# Designing a minibinder against a PfkB family carbohydrate kinase

The target is a PfkB family carbohydrate kinase from Pseudomonadota.

Target sequence: MSLQAITVTLNPAIDQTIQLEHLQPGAVHRASSVRNDAGGKGINVAACLADWGSQVAALGVLGVGNAGVFKALFRERGIADHCQRVAGETRTNLKLVDARSNDTTDINLPGLRLGPAHLQGVADHLAPLLRPGLPVVLSGSLPAGLPDDRWLALPAQASAARARVLRDPSGMPLA

Starting binder: MSREEAREELFDLFILVVMFFGDNYAELRKIARELRKNPGGAVPTFERLLEELRSSEEHPEEVEEALRRLIEMLE

A model of the two together, with the target as the first chain:
């Protein structure tokens, strides 16, 4: 397999869109529909590159409890799944869509808590894939529990292998 | 510039745009499919994103340059 890009997503999300007739605090609501989409900046980059026809590997960390949405995306789009699985659930970003007002209310749930061992696991998966000139995308927020500067080992590893490291242009670390 | 170098530049520029324009992911996926079939067809969307960027208070110069270069390369 000849990879054209690697994406690394340390804090992916599931975007859950819930359609309601009218959102009223304190009431019991019955959703007319619910949709779950795999999310996170690096995951979205991987999906875009795959839609362009590129061979992409997705690295990062997924919660075992709700990994199915990501696995479906990876299978459907031919994205190579190199994501580490951990106990728990990937964070869910709820989007409550009020059909009457056309407003959207967002509720972002807490996500995985990761430590240095999980970061090392990502580095171990990254090492055999690296090649000079290969784009490696590092984008998205950091998960809870990870020291701010420890993630820098990943771009350093990619640069040492002469890969092309691409980071979020907003100037914020990963997010 | 060689043809291979141009492809790498186009690839990297598109990645930067996708990373920055998170709220447009559905549209950007449609554009990725258009880039595969008819690259020039993506230009109107990149022009629209460039206008939106220029009217916002916060816009990184790198993203503006990426959009301008994408439009130039695809026309």
């Amino acid at each position: 397999m000849s990879l054209q890009a690697i994406t690394v997503t340390l804090n992916p999300a599931i975007d859950q869109t819930i359609q309601l007739e009218h959102l009223q605090p304190g009431a019991v609501h019955r959703a007319s529909s619910v949709r779950n989409d795999a999310g996170g900046k690096g995951i979205n980059v991987a999906a875009c590159l795959a839609d362009w026809g590129s061979q992409v590997a997705a690295l990062g960390v997924l919660g075992v409890g709700n990994a199915g949405v990501f696995k479906a995306l990876f299978r459907e789009r031919g994205i190579a799944d190199h994501c580490q699985r951990v106990a728990g659930e990937t964070r869910t970003n709820l989007k409550l869509v009020d059909a009457r007002s056309n407003d959207t209310t967002d509720i972002n749930l807490p996500g995985l808590r990761l430590g240095p061992a999980h970061l090392q696991g990502v580095a171990d998966h990254l090492a055999p894939l690296l090649r000079p000139g290969l784009p490696v995308v590092l984008s998205g927020s950091l998960p809870a529990g990870l020291p701010d500067d420890r993630w820098l080992a990943l771009p350093a590893q990619a640069s040492a292998a002469r890969a092309r490291v691409l980071r979020d242009p907003s100037g914020m670390p990963l997010a | 510039m060689s043809r291979e170098e141009a492809r790498e530049e186009l690839f990297d520029l598109f990645i930067l745009v996708v990373m920055f324009f998170g709220d447009n992911y559905a549209e950007l996926r449609k554009i990725a499919r258009e880039l595969r079939k008819n690259p020039g067809g993506a230009v109107p969307t990149f022009e629209r994103l460039l206008e939106e960027l220029r009217s916002s208070e916060e816009h990184p110069e790198e993203v503006e340059e990426a959009l301008r270069r994408l439009i130039e390369m695809l026309e």

Every structure here is a computer model, and every effect on binding is predicted from those models, not measured.

## Around the target's Asp51 and Trp52

Trial 1. What do you predict for target engagement after the binder swaps R7A+E8R+R29T+R33E?

Result: Probably much weaker engagement. On the binder's second helix, Arg29 and Arg33 both form salt bridges with the target's Asp51, and neither replacement does. On the first helix, Arg8 puts a positive charge beside the target's Arg164, where Glu8 paired with it. Poorer charge matching is a likely cause. Swaps carry forward only when they improve on the best design so far, which remains the starting binder.

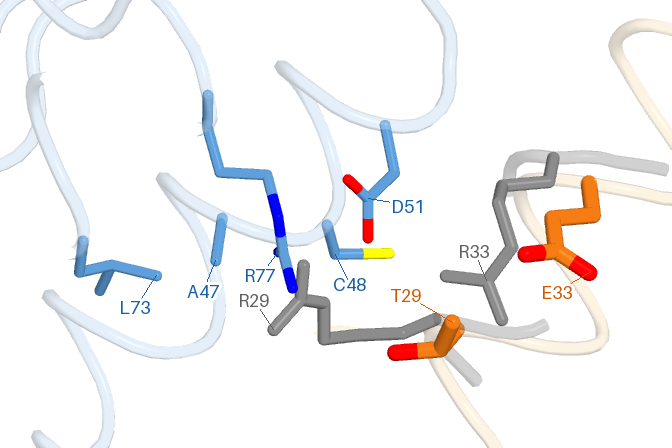
R29T and R33E near the target's Asp51 and Arg77, with old side chains gray, new ones orange and target residues blue, as in all close-ups. Here and below, any dashes link polar atoms that lie close in one sampled model; the description keeps to bonds found in a majority of the models.

Trial 2. If we make F14H+A32G, do we lose affinity?

Result: Yes, predicted affinity falls sharply. The binder's Phe14 and Ala32 both rest against the target's Cys48 and Trp52. The more polar His14 keeps only Trp52, which Gly32 merely grazes. Glycine may also destabilize the helix.

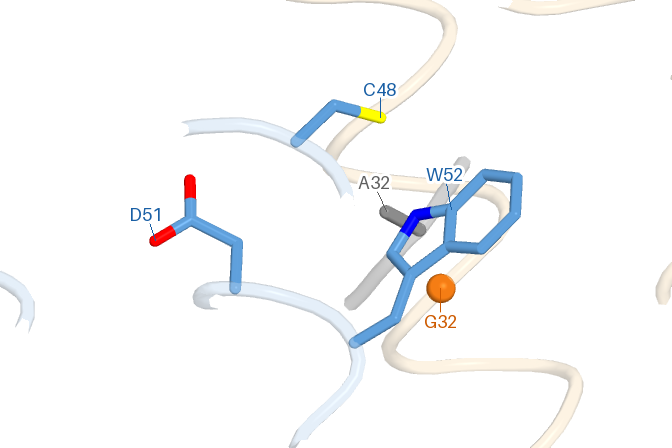
A32G beside the target's Cys48, Asp51 and Trp52.

Trial 3. Is L10I+R29E+A32G+R33K deleterious to binding?

Result: Yes, it is predicted to be deleterious. The binder's Ile10 meets the target's Trp52 as leucine did, but Glu29 and Lys33 make no lasting contact and Gly32 only brushes the target's Asp51. Both salt bridges to Asp51 vanish, although lysine preserves the charge at 33.

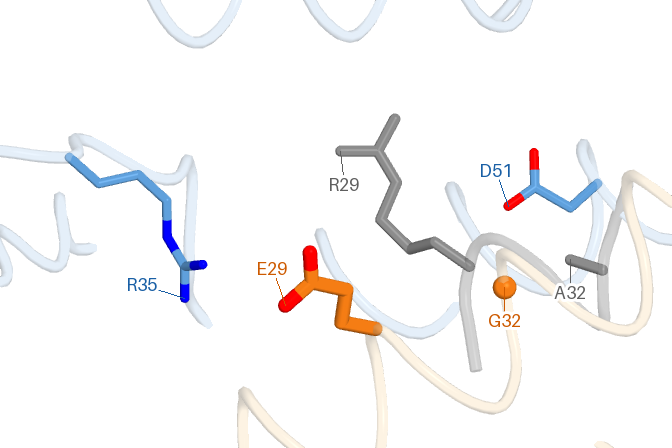
R29E and A32G with the target's Arg35 and Asp51, the old binder overlaid on the new pose.

## The target's strands and nearby side chains

Trial 4. Tighter or looser binding after E8R+M19Q+A32K+R36E?

Result: Much looser, in the model. The binder's Gln19 gains hydrogen bonds, including one to the target's Ser139, but loses methionine's contacts with Leu166 and Arg167. Binder Lys32 and Glu36 both leave the target's Trp52, and Arg8 again faces a like charge. The new hydrogen bonds apparently cannot offset these changes.

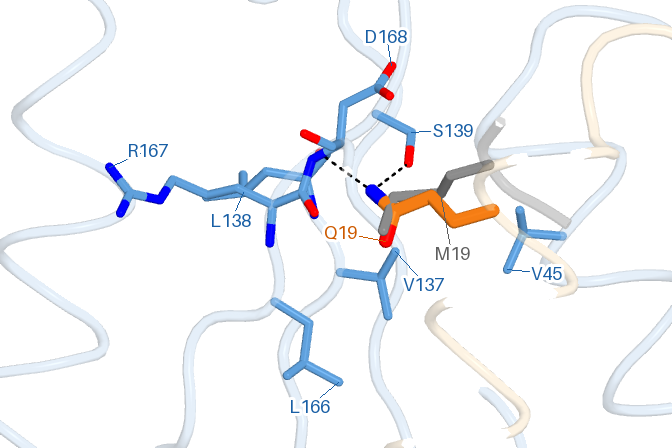
M19Q among the target's Val137, Leu138, Ser139 and Leu166.

Trial 5. What do you predict for engagement after I15V+M19I+R33Q+E62Q?

Result: Probably weaker engagement. The binder's shorter Val15 misses the target's Val45, and its branched Ile19 no longer reaches Val137, Leu166 or Arg167. Binder Gln33 touches the target's Asp51 without a salt bridge, while Gln62 settles against Pro169. Being hydrophobic may not suffice at 15 and 19 if the reach is lacking.

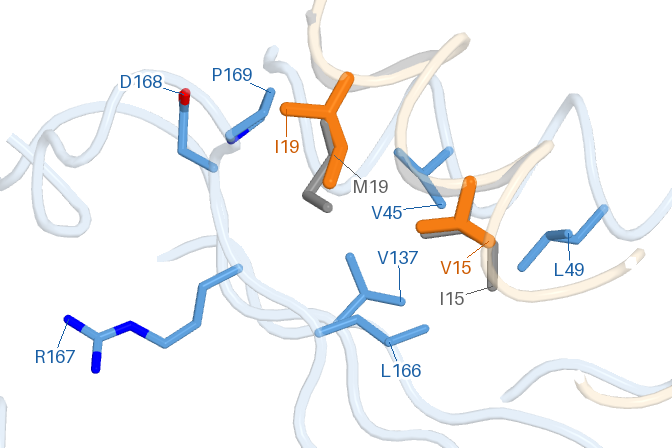
M19I and I15V near the target's Val45, Val137, Leu166 and Pro169.

Trial 6. Does F11R+D12E cost us affinity?

Result: No, we are predicted to gain it. The binder's Arg11 gives up phenylalanine's contacts with the target's Ala5, Trp52 and Pro135, but keeps Leu49, reaches Gln4 and hydrogen-bonds to Ser54. Arginine's long stem and polar tip may suit this mixed surface. Binder Glu12 keeps the salt bridge to the target's Arg164 and now packs against it too, while Glu8 disengages. Either swap could be responsible, and both carry forward in the best design so far.

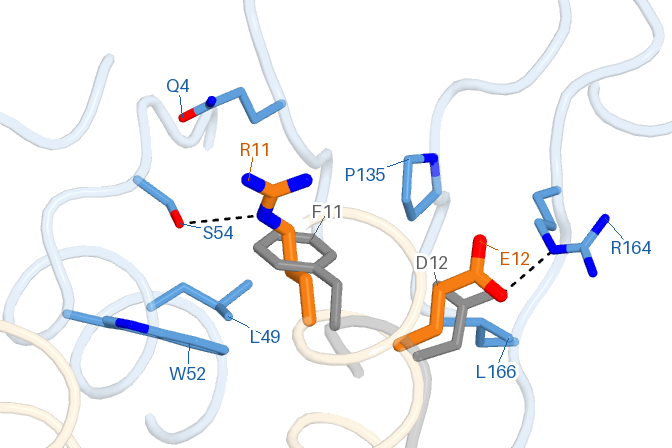
F11R and D12E with the target's Gln4, Leu49, Ser54 and Arg164.

Trial 7. Is L10V+F14Y+I15F+R33Y harmful to binding?

Result: Yes, it is predicted to be very harmful. No reliable bound arrangement emerges, so contacts cannot explain the loss. One guess is that phenylalanine is too bulky for the space that the binder's Ile15 fills among the target's Val45, Leu49, Val137 and Leu166.

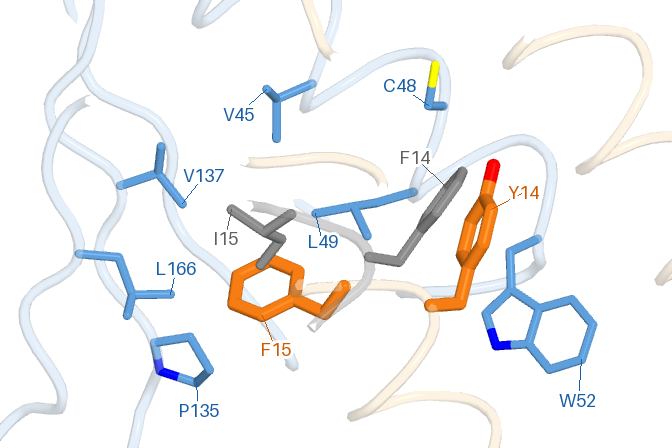
I15F and F14Y with the target's Val45, Cys48, Leu49 and Trp52.

Trial 8. Tighter or looser after F14H+M19E?

Result: Far looser, by prediction. This time the binder's His14 keeps both of phenylalanine's partners. Binder Glu19 loses the target's Val137 and Leu166 and brings a negative charge near Asp168, probably a poor trade for methionine's nonpolar packing.

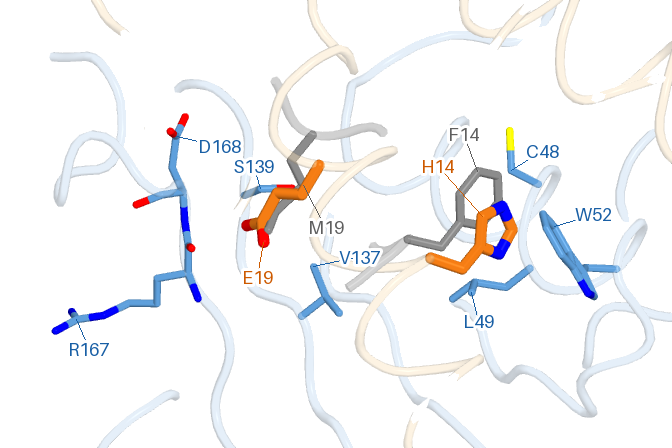
M19E and F14H with the target's Cys48, Trp52, Val137 and Asp168.

## The target helix carrying Cys48

Trial 9. How do you expect E12Q+L28Y+R29K+R36K to affect engagement?

Result: Probably much weaker engagement. The binder's Gln12 reduces the salt bridge with the target's Arg164 to a hydrogen bond. Binder Lys29 loses arginine's hold on the target's Ala47, Cys48 and Asp51 but stays near the positive Arg77. The binder's Arg33 also leaves Asp51, while Tyr28 adds nothing and Lys36 keeps only the target's Trp52. Charge alone seems insufficient at 29.

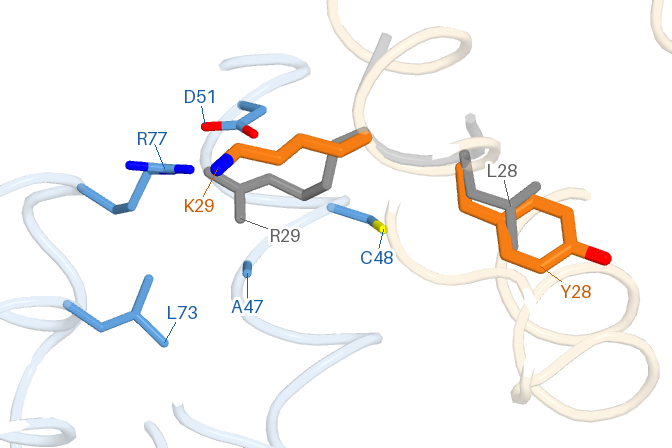
R29K and L28Y near the target's Cys48, Asp51 and Arg77.

Trial 10. If we make F14Q+M19V+L28F+L35F, do we lose affinity?

Result: Yes, modelled affinity drops steeply. The binder's Val19 touches the target's Val45 and Val137 but falls short of the loop from Arg167 to Pro169. Binder Gln14 loses the target's Cys48, Phe35 loses Trp52, and Phe28 only skims both. The added rings apparently do not replace the lost packing.

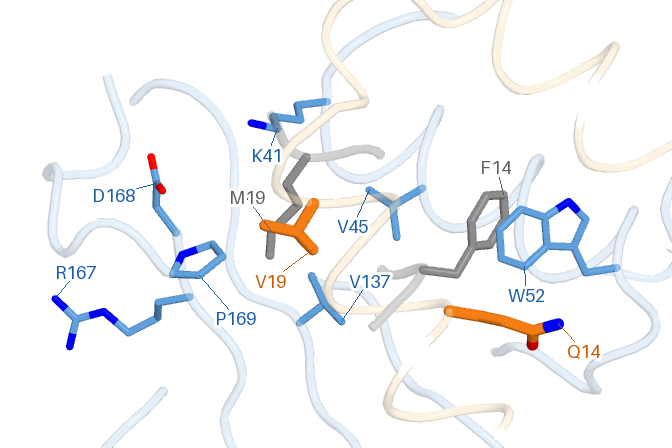
M19V and F14Q with the target's Val45, Trp52, Val137 and Pro169.

Trial 11. Is A32L+E62R deleterious to binding?

Result: Yes, severely so in the prediction. Although larger than alanine, the binder's Leu32 keeps only the target's Cys48, losing Asp51 and Trp52. Binder position 62 is marginal before and after, so a poor fit at 32 is the likelier cause.

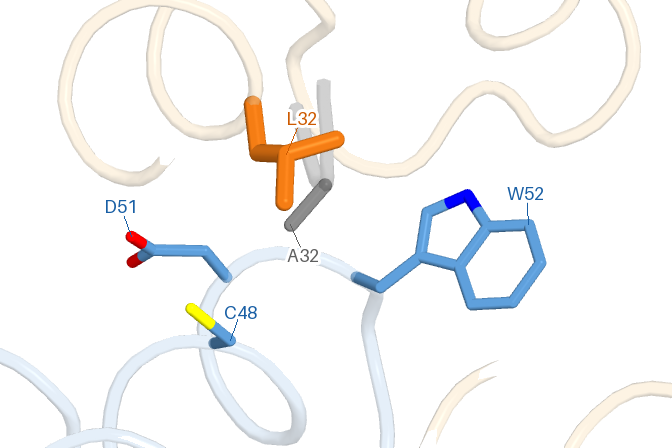
A32L against the target's Cys48, Asp51 and Trp52.

Trial 12. Tighter or looser binding after V18I+A32L+R33K+L35W?

Result: Much looser, as computed. The binder's Ile18 and Trp35 keep their predecessors' partners. However, binder Leu32 again misses the target's Asp51, and Lys33 loses the salt bridge to it. Extra bulk may keep the helices from seating closely.

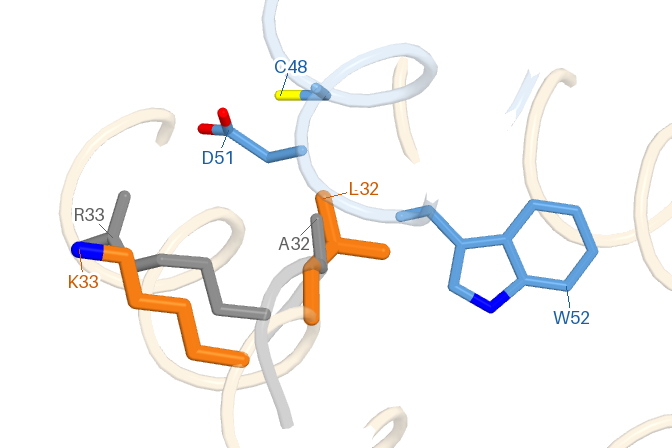
A32L and R33K near the target's Cys48, Asp51 and Trp52.

## The interface edges and the hydrophobic center

Trial 13. What do you predict for engagement after L16Y+R29E?

Result: Probably weaker engagement. The binder's Tyr16 packs against the target's Leu166 and Pro169, where leucine made little contact. Binder Glu29 pairs with the target's Arg77 but faces the negative Asp51 and loses arginine's packing. This suggests that Asp51 is the more valuable partner.

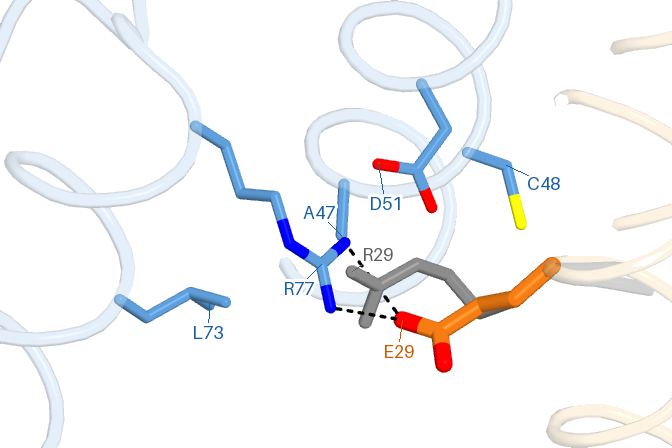
R29E with the target's Asp51 and Arg77.

Trial 14. Does F14L+G22R cost us affinity?

Result: No, predicted affinity is about the same. The binder's Leu14 only grazes the target's Leu49 and Trp52, and Arg22, in a binder loop, finds no stable partner. An aromatic ring at 14 may therefore be dispensable. With no gain, neither swap is kept.

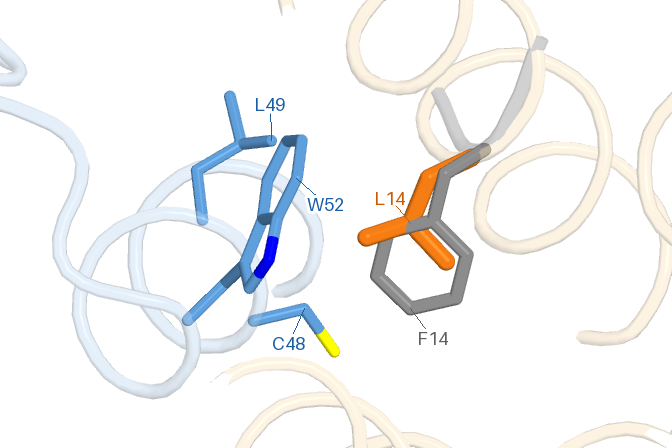
F14L beside the target's Cys48, Leu49 and Trp52.

Trial 15. Is I15E+L35S harmful to binding?

Result: Yes, the predicted harm is large. The binder's Glu15 loses the target's Val45 and Val137 and places a charge in a hydrophobic patch, which is probably costly. Binder Ser35 still touches the target's Trp52, but Arg11 loses its hydrogen bond to the target's Ser54.

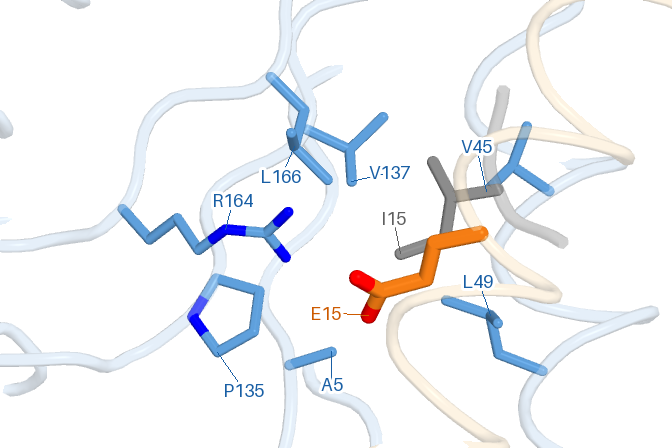
I15E among the target's Val45, Leu49, Val137 and Leu166.

Trial 16. Tighter or looser after I15V+A32Y?

Result: Far looser, in the model. The binder's Val15 again misses the target's Val45. Binder Tyr32 hydrogen-bonds to the backbone of the target's Asp51 and Trp52, but Arg29 loses its packing on that helix, perhaps displaced by the large ring.

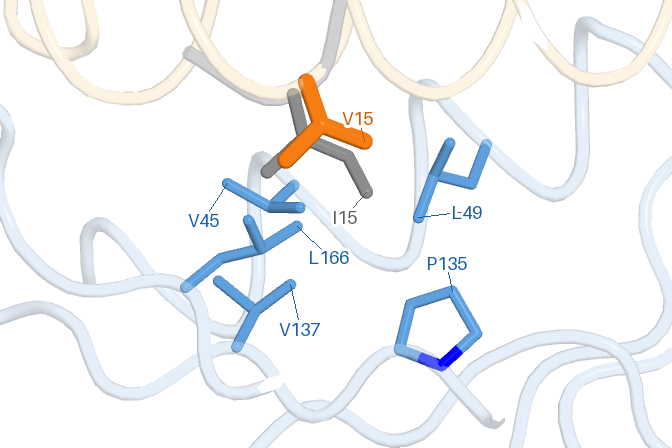
I15V with the target's Val45, Leu49, Val137 and Leu166.

Trial 17. How do you expect L16D+L28I to affect engagement?

Result: Probably much weaker engagement. The contacts explain little: the binder's Asp16 is as peripheral as leucine was, Ile28 packs better on the target's Cys48, and binder Val63 loses the target's Pro169. Aspartate may destabilize the binder's first helix.

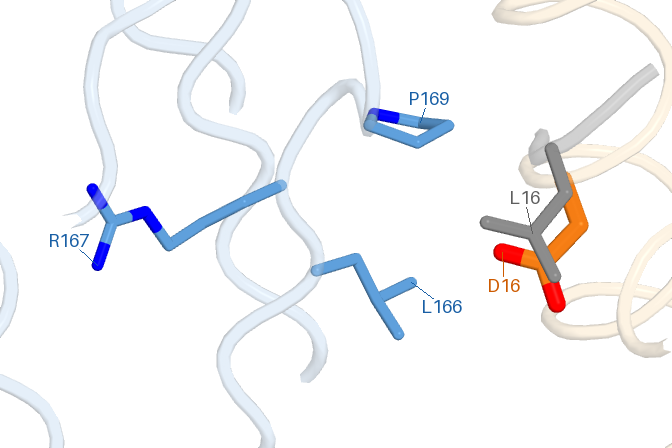
L16D near the target's Leu166, Arg167 and Pro169.

Trial 18. If we make L10F+L35M+E65R+R68A, do we lose affinity?

Result: No, we gain predicted affinity, and all four swaps are kept. The binder's Phe10 and Met35 pack against the target's Trp52, as the leucines did. Binder Arg11 joins them there as Phe14 withdraws, while positions 65 and 68 have no steady contact before or after. A ring and a flexible side chain may cradle the tryptophan better, but no swap can be credited alone.

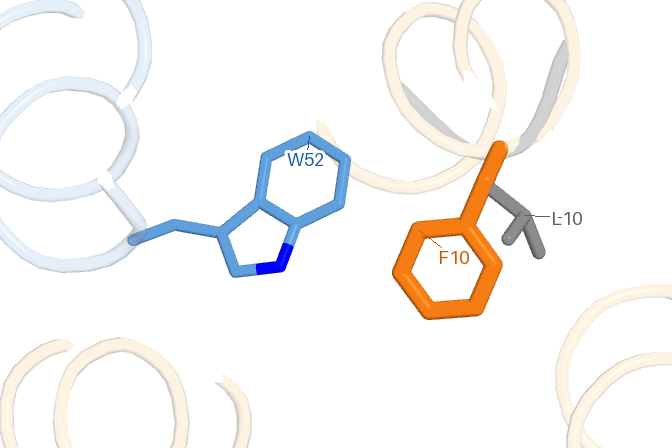
L10F beside the target's Trp52.

## The whole interface

The best design overall carries L10F+F11R+D12E+L35M+E65R+R68A. It is predicted to bind better than the starting binder, with a confidently modelled interface.

Final binder: MSREEAREEFRELFILVVMFFGDNYAELRKIAREMRKNPGGAVPTFERLLEELRSSEEHPEEVERALARLIEMLE

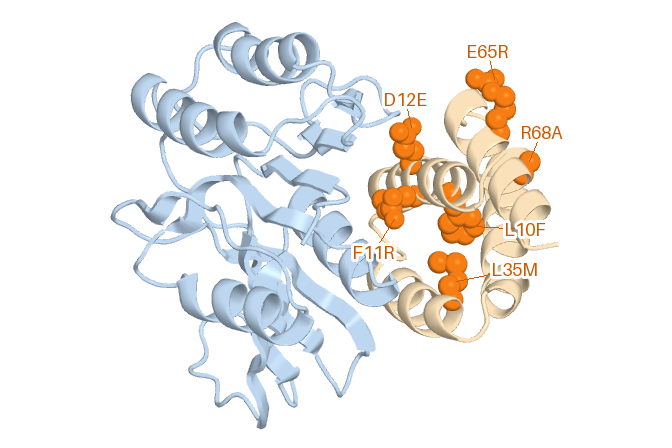
The final complex, with the target pale blue, the binder pale orange and side chains that differ from the start as orange spheres.

Since every trial combines swaps, the preferences at single positions are inferences. At the center, the predictions favor hydrophobic side chains that fit closely: binder Ile15 among the target's Val45, Leu49, Val137 and Leu166, binder Val18 against Val45 and Cys48, and a long, flexible Met19 reaching from the target's strands to Pro169. They favor surrounding the target's Trp52 with binder Phe10, Met35 and Arg36, with a small alanine at 32 and a nonpolar residue at 14.

At the edges, they favor binder Arg29 and Arg33 for the target's Asp51, binder Glu12 for its Arg164, and binder Arg11 for its Ser54. They disfavor polar or shorter side chains at binder positions 15 and 19, glycine or bulk at 32, lysine in place of the arginines that pair with Asp51, and like charges facing the target's Asp51 or Arg164.